Side-chain substitutions in a nanobody against a YgiT-type zinc finger protein

The site poses a problem of mixed chemistry: leucine, isoleucine and proline lie close to charged side chains and strand backbone. A binder has to cover nonpolar surface without leaving polar groups buried and unpaired. The target is a YgiT-type zinc finger domain-containing protein from unclassified Candidatus Altiarchaeales, and the sequence may represent a single domain.

Target: MKKCAICGWKVKHKKVDIPALLKNKLLMIREVPADVCCECEEIYYTLEVARKLEAIEDKFMQGTIKPAPLKNAYELPLPA

Starting nanobody: QVQLVESGGGLVQAGGSLRLSCAASGLTSGLALYGWFRQAPGKEREFVAAISTYGDTAYADSVKGRFTISRDNSKNTQYLQMNSLKPEDTAVYYCAAARGRGDSGYSGSFYWGQGTQVTVSS

Predicted structure:
């Protein structure tokens, strides 16, 4: 059982939506697999997921990925 | 363990102004992204405005020029100044906050407040 590095309580594996404020827009990266602390809600990602998050953010900043527009925001699913 | 409490909602005439406040308490170190969302009855929650600790902002197109998000640097408090209000702005407004890159190396999901009702009458 993994424990939170901040408070020592149990973590639960789930999918979360991650905000990023980029180029004066809110980008929501959806369905990100993560371990979430049941007590303090700190979020932990694997190295593989972290690399995918960096890649998506870099592509959005470079303009090489076109997210689906939402009302007043943008979203992307994390690629498989 | 971050608690967000909104205040400043209420009933206001069209064309009027309202200032929403959101106070954060608990384990607030590391919060780096602050925002407001709103939800009208029967509709999905929609983005309104966001501000980072570095002062970068984003606004929904429907509120640009009318709403201003800000933070008090000395407090764990964010504000939404709403001017030129329209009946379409009627909604429950939720403040949100997320940590920046922490020990996990990446930002967290939003913590949410309980919401404050804003009603704009014609």
């Amino acid at each position: 059982m993994k424990k939170c590095a901040i408070c020592g309580w149990k973590v639960k594996h789930k999918k979360v939506d991650i905000p990023a404020l980029l180029k004066n827009k809110l980008l929501m990266i959806r369905e990100v697999p993560a371990d979430v602390c049941c007590e303090c809600e700190e979020i932990y990602y694997t190295l593989e997921v972290a690399r995918k998050l960096e890649a998506i953010e870099d592509k959005f900043m470079q303009g090489t990925i076109k997210p689906a527009p939402l009302k007043n925001a943008y979203e992307l699913p994390l690629p498989a | 363990q971050v608690q967000l409490v909104e205040s400043g909602g209420g009933l206001v005439q069209a064309g009027g102004s309202l200032r929403l406040s959101c106070a954060a308490s608990g384990l607030t170190s590391g919060l780096a992204l602050y925002g407001w969302f709103r939800q009208a009855p029967g509709k999905e929650r929609e983005f309104v405005a966001a501000i980072s600790t570095y002062g970068d902002t984003a606004y929904a197109d429907s509120v640009k020029g009318r709403f201003t998000i800000s933070r008090d640097n000395s407090k764990n408090t964010q504000y939404l100044q709403m001017n030129s209000l329209k009946p379409e702005d009627t909604a429950v407004y939720y403040c949100a906050a997320a940590r920046g890159r922490g020990d996990s190396g990446y930002s967290g999901s939003f913590y949410w407040g309980q919401g404050t009702q804003v009603t704009v009458s014609s």

The effect of each substitution is inferred from predictions, so all structures and outcomes are computed, not measured. Numbering is sequential along each chain and follows no antibody scheme. Substitutions are always in the binder, and each design is made from the template, the best sequence so far.

Design 1. Tyr106 to Trp, in CDR3. The tyrosine lies against target Tyr45, Ala50 and Glu54, hydrogen bonding to the last. With this substitution, the binder appears in the prediction to bind more tightly, and it becomes the template. The tryptophan occupies a different site, among target Ile18, Pro19, Ala20, Leu27, Ile29, Leu53, Ile56 and Leu76, and hydrogen bonds to the Leu53 backbone. Binder Ser107 now pairs backbones with target Pro19, while binder Arg101 loses its salt bridge to target Glu57. Burying the large indole in a nonpolar pocket probably accounts for the gain.

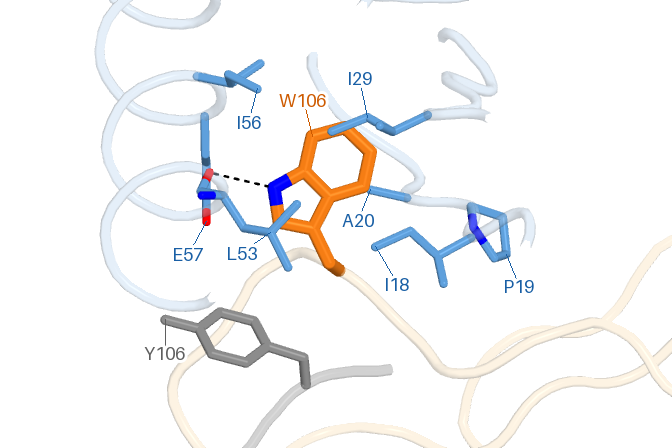
Tyr106 to Trp near target Ile18, Pro19, Ile29, Leu53 and Ile56, with the old binder laid onto the new pose, the old side chain gray, the new one orange and target residues blue. Dashes in these pictures mark polar contacts in a single prediction; the text counts only contacts that most of the models share.

Design 2. Leu33 to Met, Ser52 to Ala and Arg99 to Ser. Leu33, in CDR1, covers target Pro19 and Leu21, while Ser52 only grazes Leu21 and Arg99 grazes target Glu42. Our model estimates that these substitutions greatly diminish binding. No reliable pose emerges. Leu33 has the most contact to lose, but its role cannot be separated from the others.

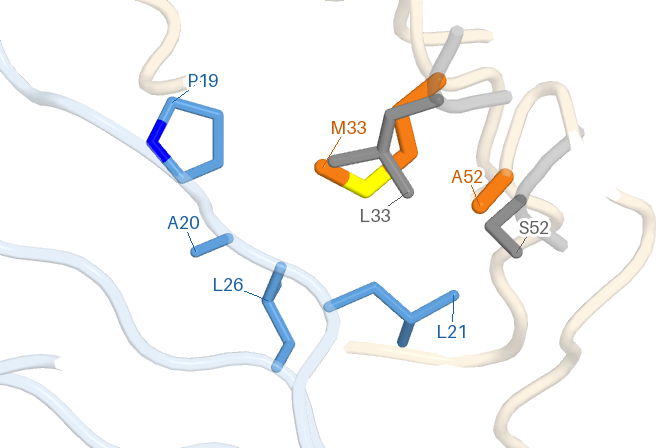
Leu33 to Met and Ser52 to Ala, with target Pro19, Leu21 and Leu26.

Design 3. Phe110 to Met, in CDR3. The ring rests on target Pro19 and Leu26. Note on this substitution: predicted binding goes down sharply. The binder has no dependable placement. Methionine is also nonpolar, so the patch seems to need the particular shape of phenylalanine.

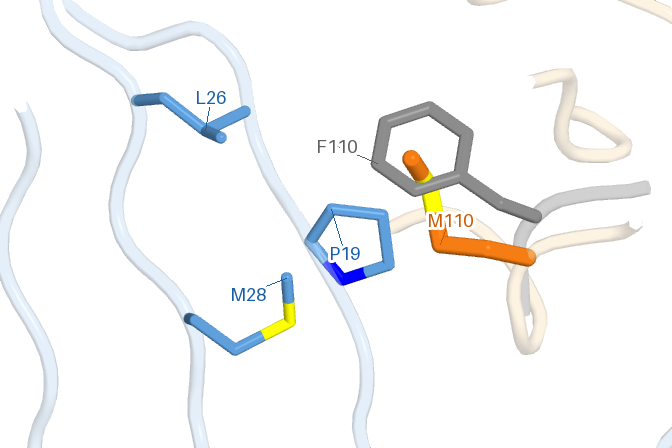
Phe110 to Met, with target Pro19, Leu26 and Met28.

Design 4. Gly105 to Leu and Tyr111 to Phe, both in CDR3. The glycine backbone hydrogen bonds to target Glu57, and the tyrosine to target Glu41. Following these substitutions, the binder is expected to bind about as tightly as the template, which stays. Leu105 keeps the backbone bond and meets target Leu22, Glu57 and Met61, while Phe111 lies against Glu41 without bonding. Added packing may offset the lost hydrogen bond, or both may matter little.

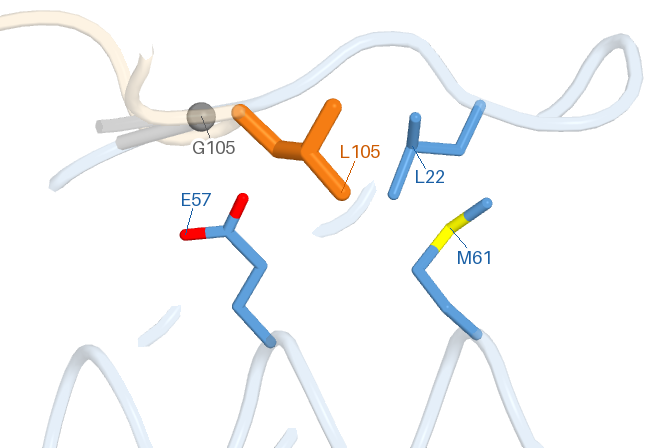
Gly105 to Leu, with target Leu22, Glu57 and Met61.

Design 5. Ser29 to Phe, Thr53 to Arg and Trp106 to Ile. The first two make no lasting target contact, and the tryptophan fills the nonpolar pocket. Against the target, this variant is predicted to perform worse than the template. Phe29 and Arg53 still find no partner, and Ile106 reaches only target Leu53 and Glu57. The vacated pocket is the likeliest cause, despite new salt bridges from binder Arg99 and Arg101 to target Glu42.

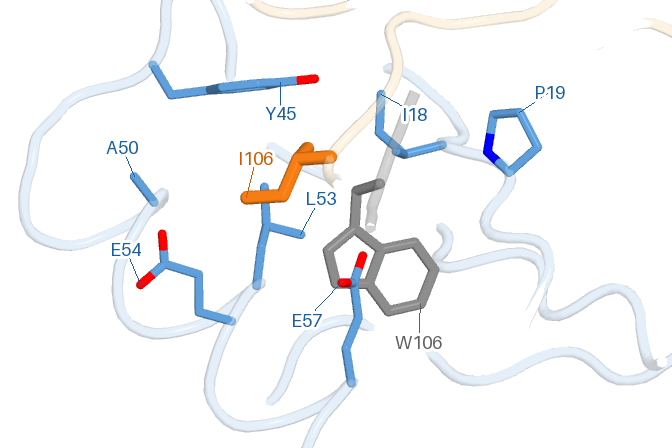
Trp106 to Ile, with target Ile18, Pro19, Leu53 and Glu57.

Design 6. Ile51 to Val, Ala58 to Ser and Ser107 to Thr. In CDR2, Ile51 brushes target Leu21, and Ala58 sits against Leu21, Asn24 and Lys25. Ser107 rests on target Pro19 and pairs with its backbone. With these substitutions, the modelled binder appears to bind far less tightly. Its position becomes uncertain, leaving no contacts to explain why three conservative changes cost so much.

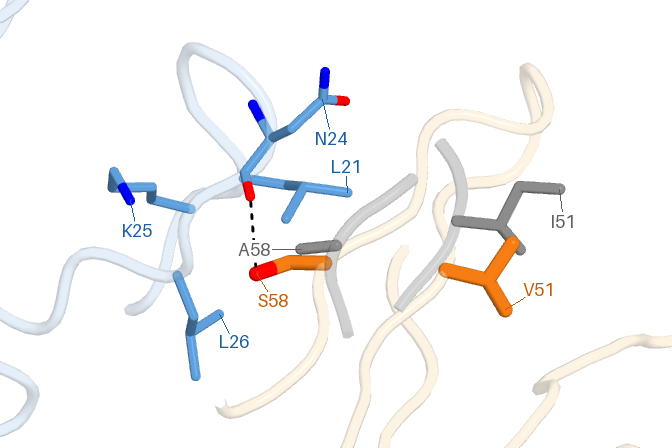
Ala58 to Ser and Ile51 to Val, with target Leu21, Asn24, Lys25 and Leu26.

Design 7. Asp56 to Ala and Gly108 to Ala. Asp56 in CDR2 skims target Leu21, and Gly108 in CDR3 skims Ile18, Pro19 and Ile43. Our model estimates that the pair leaves binding essentially unchanged, and the template stays. Both alanines remain just as marginal, which probably explains the tolerance.

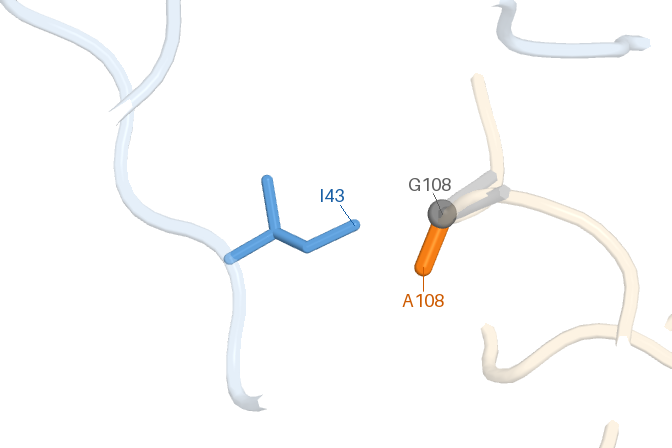
Gly108 to Ala, with target Ile43.

Design 8. Thr57 to Tyr, in CDR2. The threonine backbone hydrogen bonds to target Asn24. Note on this substitution: predicted binding stays put, as does the template. The tyrosine makes only glancing contact with target Leu21 and Asn24, and the bond drops out, while binder Ala50 settles onto Leu21. The ring seems to find little surface to cover.

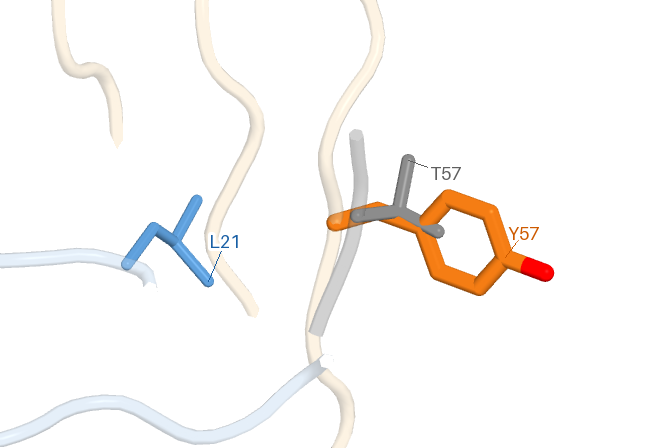
Thr57 to Tyr, with target Leu21.

Design 9. Asp56 to Glu. The aspartate is at the fringe of target Leu21. Following this substitution, the binder is expected to bind about as tightly as the template, which is retained. The longer side chain lies against target Leu21 and Asn24 and hydrogen bonds to the backbones of Lys23 and Asn24. Such bonds may do little more than replace those to water.

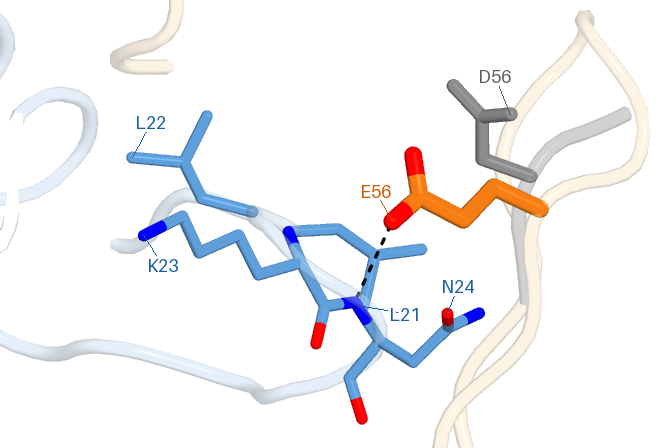
Asp56 to Glu, with target Leu21, Leu22, Lys23 and Asn24.

Design 10. Ile51 to Asp, Ser104 to Arg and Phe110 to Leu. Ile51 and Ser104 lightly touch target Leu21 and Glu57, respectively, and Phe110 covers Pro19 and Leu26. Against the target, this variant is predicted to perform far worse than the template. No convincing complex forms. Losing the ring could suffice, as in design 3, although a charge at the normally inward-facing position 51 might also disturb the nanobody fold.

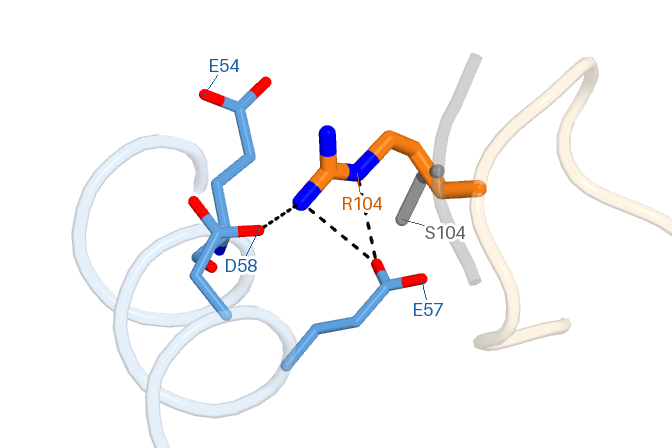
Ser104 to Arg, with target Glu54, Glu57 and Asp58.

Design 11. Leu33 to Phe and Ala98 to Val. The leucine contacts target Pro19 and Leu21, and the alanine, in CDR3, just reaches Pro19. With these substitutions, the modelled binder appears to bind much less tightly. The pose is unresolved. Both residues grow beside the same proline, so crowding is plausible, though neither is tested alone.

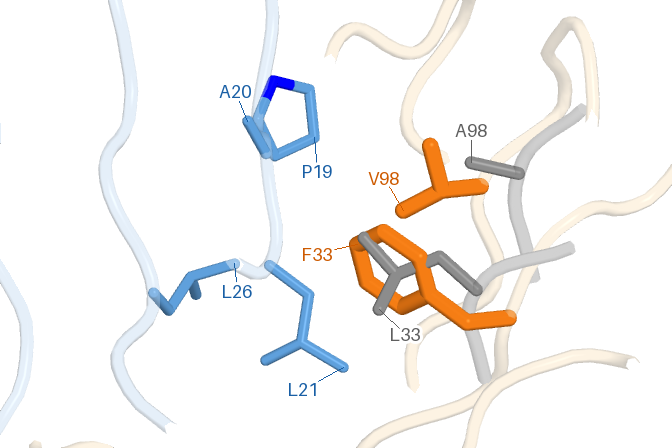
Leu33 to Phe and Ala98 to Val, with target Pro19, Leu21 and Leu26.

Design 12. Arg101 to Gln and Gly105 to Ala, both in CDR3. The arginine lies on target Tyr45 and hydrogen bonds to the Ile43 backbone, while the glycine backbone bonds to Glu57. Our model estimates that the pair boosts binding, and this design becomes the template. Gln101 both rests on target Tyr45 and hydrogen bonds to it, and Ala105 trades the Glu57 bond for packing. A neutral amide may suit the tyrosine better, or alanine may steady the loop, but the credit cannot be divided.

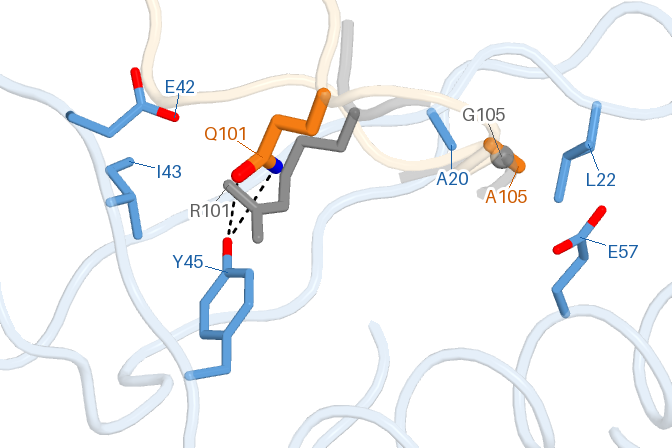
Gly105 to Ala and Arg101 to Gln, with target Leu22, Ile43, Tyr45 and Glu57.

Design 13. Ala58 to Leu. The methyl group sits against target Asn24 and Lys25. Note on this substitution: predicted binding goes down steeply. Leucine additionally reaches target Leu21 and Leu26, but binder Thr57 loses its bond to Asn24 and binder Phe110 leaves Leu26. The extra bulk probably wedges neighboring contacts apart.

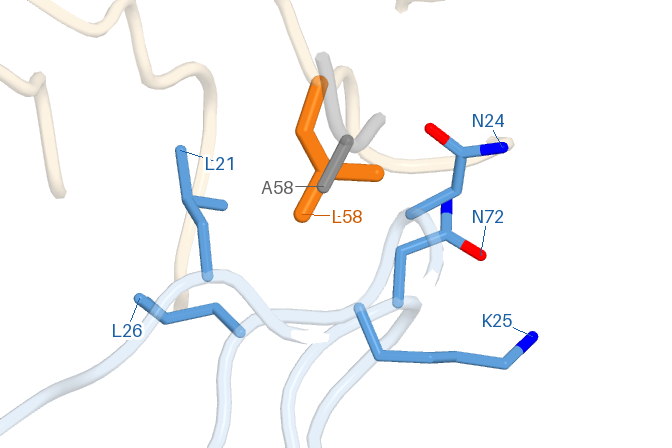
Ala58 to Leu, with target Leu21, Asn24, Lys25 and Leu26.

Design 14. Gln101 to Val and Ser107 to Trp. The glutamine bonds to and lies on target Tyr45, and the serine pairs backbones with Pro19. Following these substitutions, the binder is expected to bind far less tightly. Val101 touches Tyr45 but cannot bond to it. Trp107 keeps the pairing and spreads over target Pro19, Ala20 and Leu21, while binder Ala105 leaves Glu57. The missing bond, a displaced loop or both may be responsible.

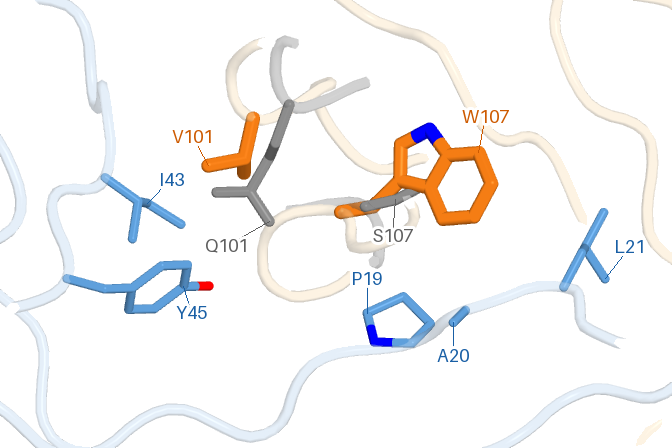
Ser107 to Trp and Gln101 to Val, with target Pro19, Ala20, Leu21 and Tyr45.

Design 15. Ser52 to Gln, Ser107 to Gly and Phe110 to Tyr. Ser52 grazes target Leu21, Ser107 pairs with Pro19, and Phe110 covers Pro19 and Leu26. Against the target, this variant is predicted to perform much worse than the template. Gln52 gains contact with Leu21, but Gly107 loses the backbone pairing and Tyr110 shifts from Leu26 to target Met28. Binder Gln101 also releases target Tyr45. Glycine's flexibility or the added hydroxyl may unseat CDR3.

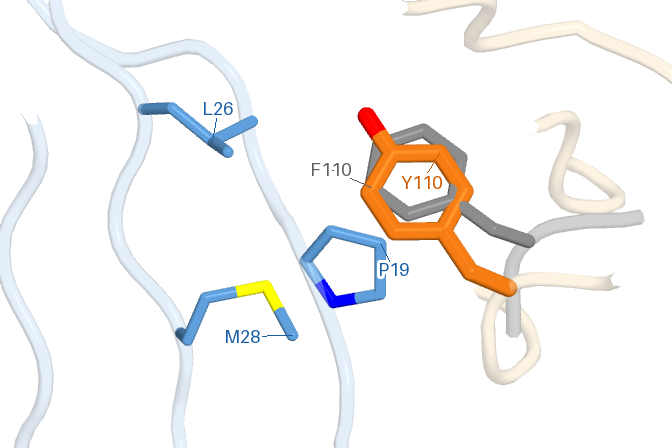
Phe110 to Tyr, with target Pro19, Leu26 and Met28.

Design 16. Thr57 to Tyr, Ser107 to Ala and Ser109 to Pro. The backbones of Thr57 and Ser107 bond to target Asn24 and Pro19, respectively, and Ser109 bonds to the Asp17 backbone. With these substitutions, the modelled binder appears to bind more tightly, and all three enter the template. Tyr57 and Ala107 preserve their backbone bonds, while Pro109 exchanges the Asp17 bond for packing on target Val16, Ile18 and Ile43. Binder Ala50 and Asp56 close on target Leu21. Tyr57 alone is neutral in design 8, so the CDR3 pair more likely helps, perhaps because proline covers nonpolar surface and stiffens the loop.

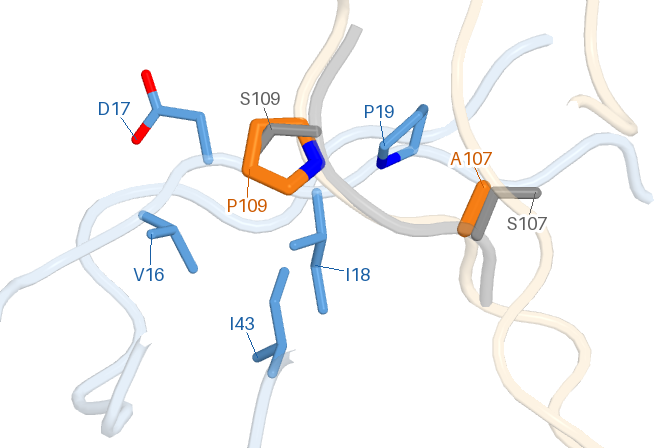
Ser109 to Pro and Ser107 to Ala, with target Val16, Asp17, Ile18, Pro19 and Ile43.

Design 17. Asp56 to Leu, Ala58 to Thr and Pro109 to Gly. Asp56 contacts target Leu21, Ala58 meets Asn24 and Lys25, and Pro109 covers Val16, Ile18 and Ile43. Our model estimates that these substitutions severely diminish binding. Leu56 and Gly109 make only faint contact. Thr58 adds a bond to the target Asn24 backbone, but binder framework residues 44, 46 and 47 lose contacts with target Lys71 and Asn72. Crowding at 58 and loss of the proline are both plausible causes.

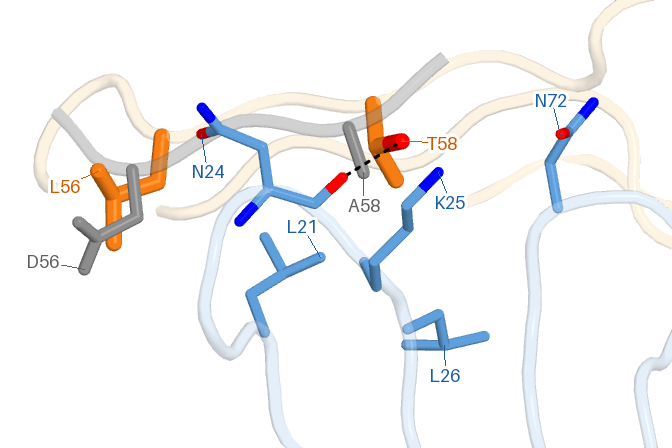
Ala58 to Thr and Asp56 to Leu, with target Leu21, Asn24, Lys25 and Asn72.

Design 18. Tyr57 to Ser and Gln101 to Ile. The tyrosine backbone bonds to target Asn24, and the glutamine bonds to and rests on Tyr45. Note on this pair: predicted binding goes down. Ser57 keeps the backbone bond, whereas Ile101 lies against target Ile43 and Tyr45 without a hydrogen bond. As with valine in design 14, losing the polar group at 101 is a reasonable but unisolated explanation.

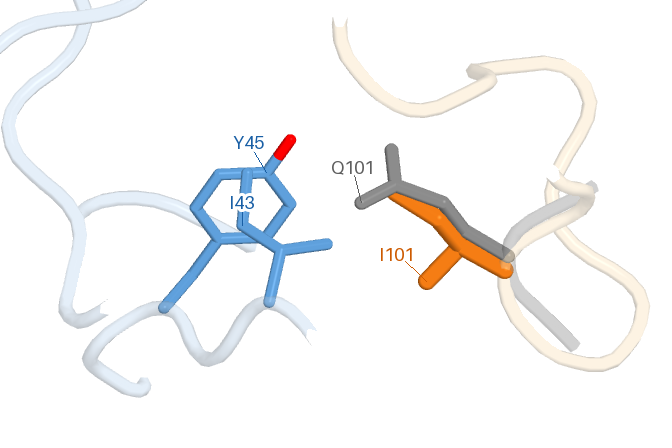
Gln101 to Ile, with target Ile43 and Tyr45.

Design 19. Ala107 to Leu and Gly108 to Ala. Ala107 rests on and pairs with target Pro19, and Gly108 skims Ile18, Pro19 and Ile43. Following these substitutions, the binder is expected to bind about as tightly as the template, which stays. Both positions keep their contacts. Position 107 seems to work largely through its backbone and has room for leucine.

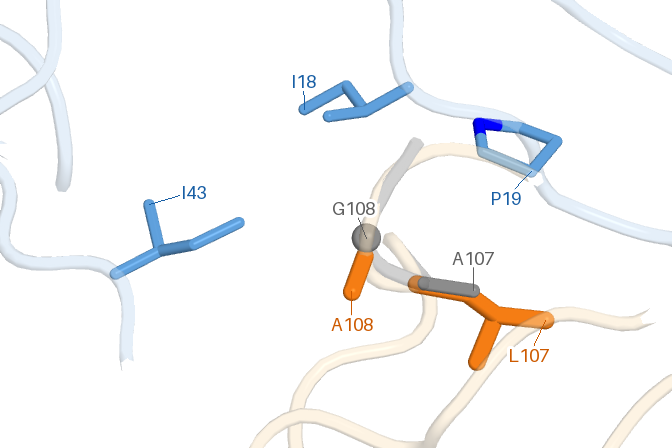
Ala107 to Leu and Gly108 to Ala, with target Ile18, Pro19 and Ile43.

The best overall is design 16, which carries Tyr57, Gln101, Ala105, Trp106, Ala107 and Pro109. Its modelled interface is confident, and it is predicted to bind far better than the starting nanobody.

Final nanobody: QVQLVESGGGLVQAGGSLRLSCAASGLTSGLALYGWFRQAPGKEREFVAAISTYGDYAYADSVKGRFTISRDNSKNTQYLQMNSLKPEDTAVYYCAAARGQGDSAWAGPFYWGQGTQVTVSS

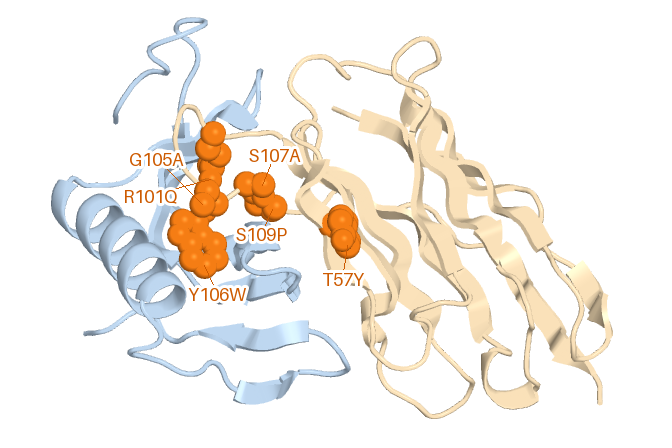
The whole final complex, with the target pale blue, the binder pale orange and side chains that differ from the start as orange spheres.

For this target, the predictions favor a CDR3 shaped around the nonpolar strand containing target Ile18 and Pro19. The best-supported choices are tryptophan at binder 106, in the pocket lined by target Ile18, Leu27, Ile29, Leu53 and Ile56, and phenylalanine at 110, over Pro19 and Leu26. Grouped substitutions also point to leucine at 33, proline at 109, a polar glutamine at 101 facing target Tyr45, and a residue such as alanine at 107 that preserves backbone pairing with Pro19. Position 58 is best kept as alanine, beside framework Glu46 and Phe47, which hold target Lys71 and Asn72. Positions 56, 57, 105 and 108 accept some variation.

The predictions argue against bulk at 58 and against replacing Phe110. Less directly, they discourage a smaller residue at 106, branched nonpolar residues at 101, and glycine or tryptophan at 107. Extra contacts alone do not ensure better predicted binding, especially when they displace existing ones.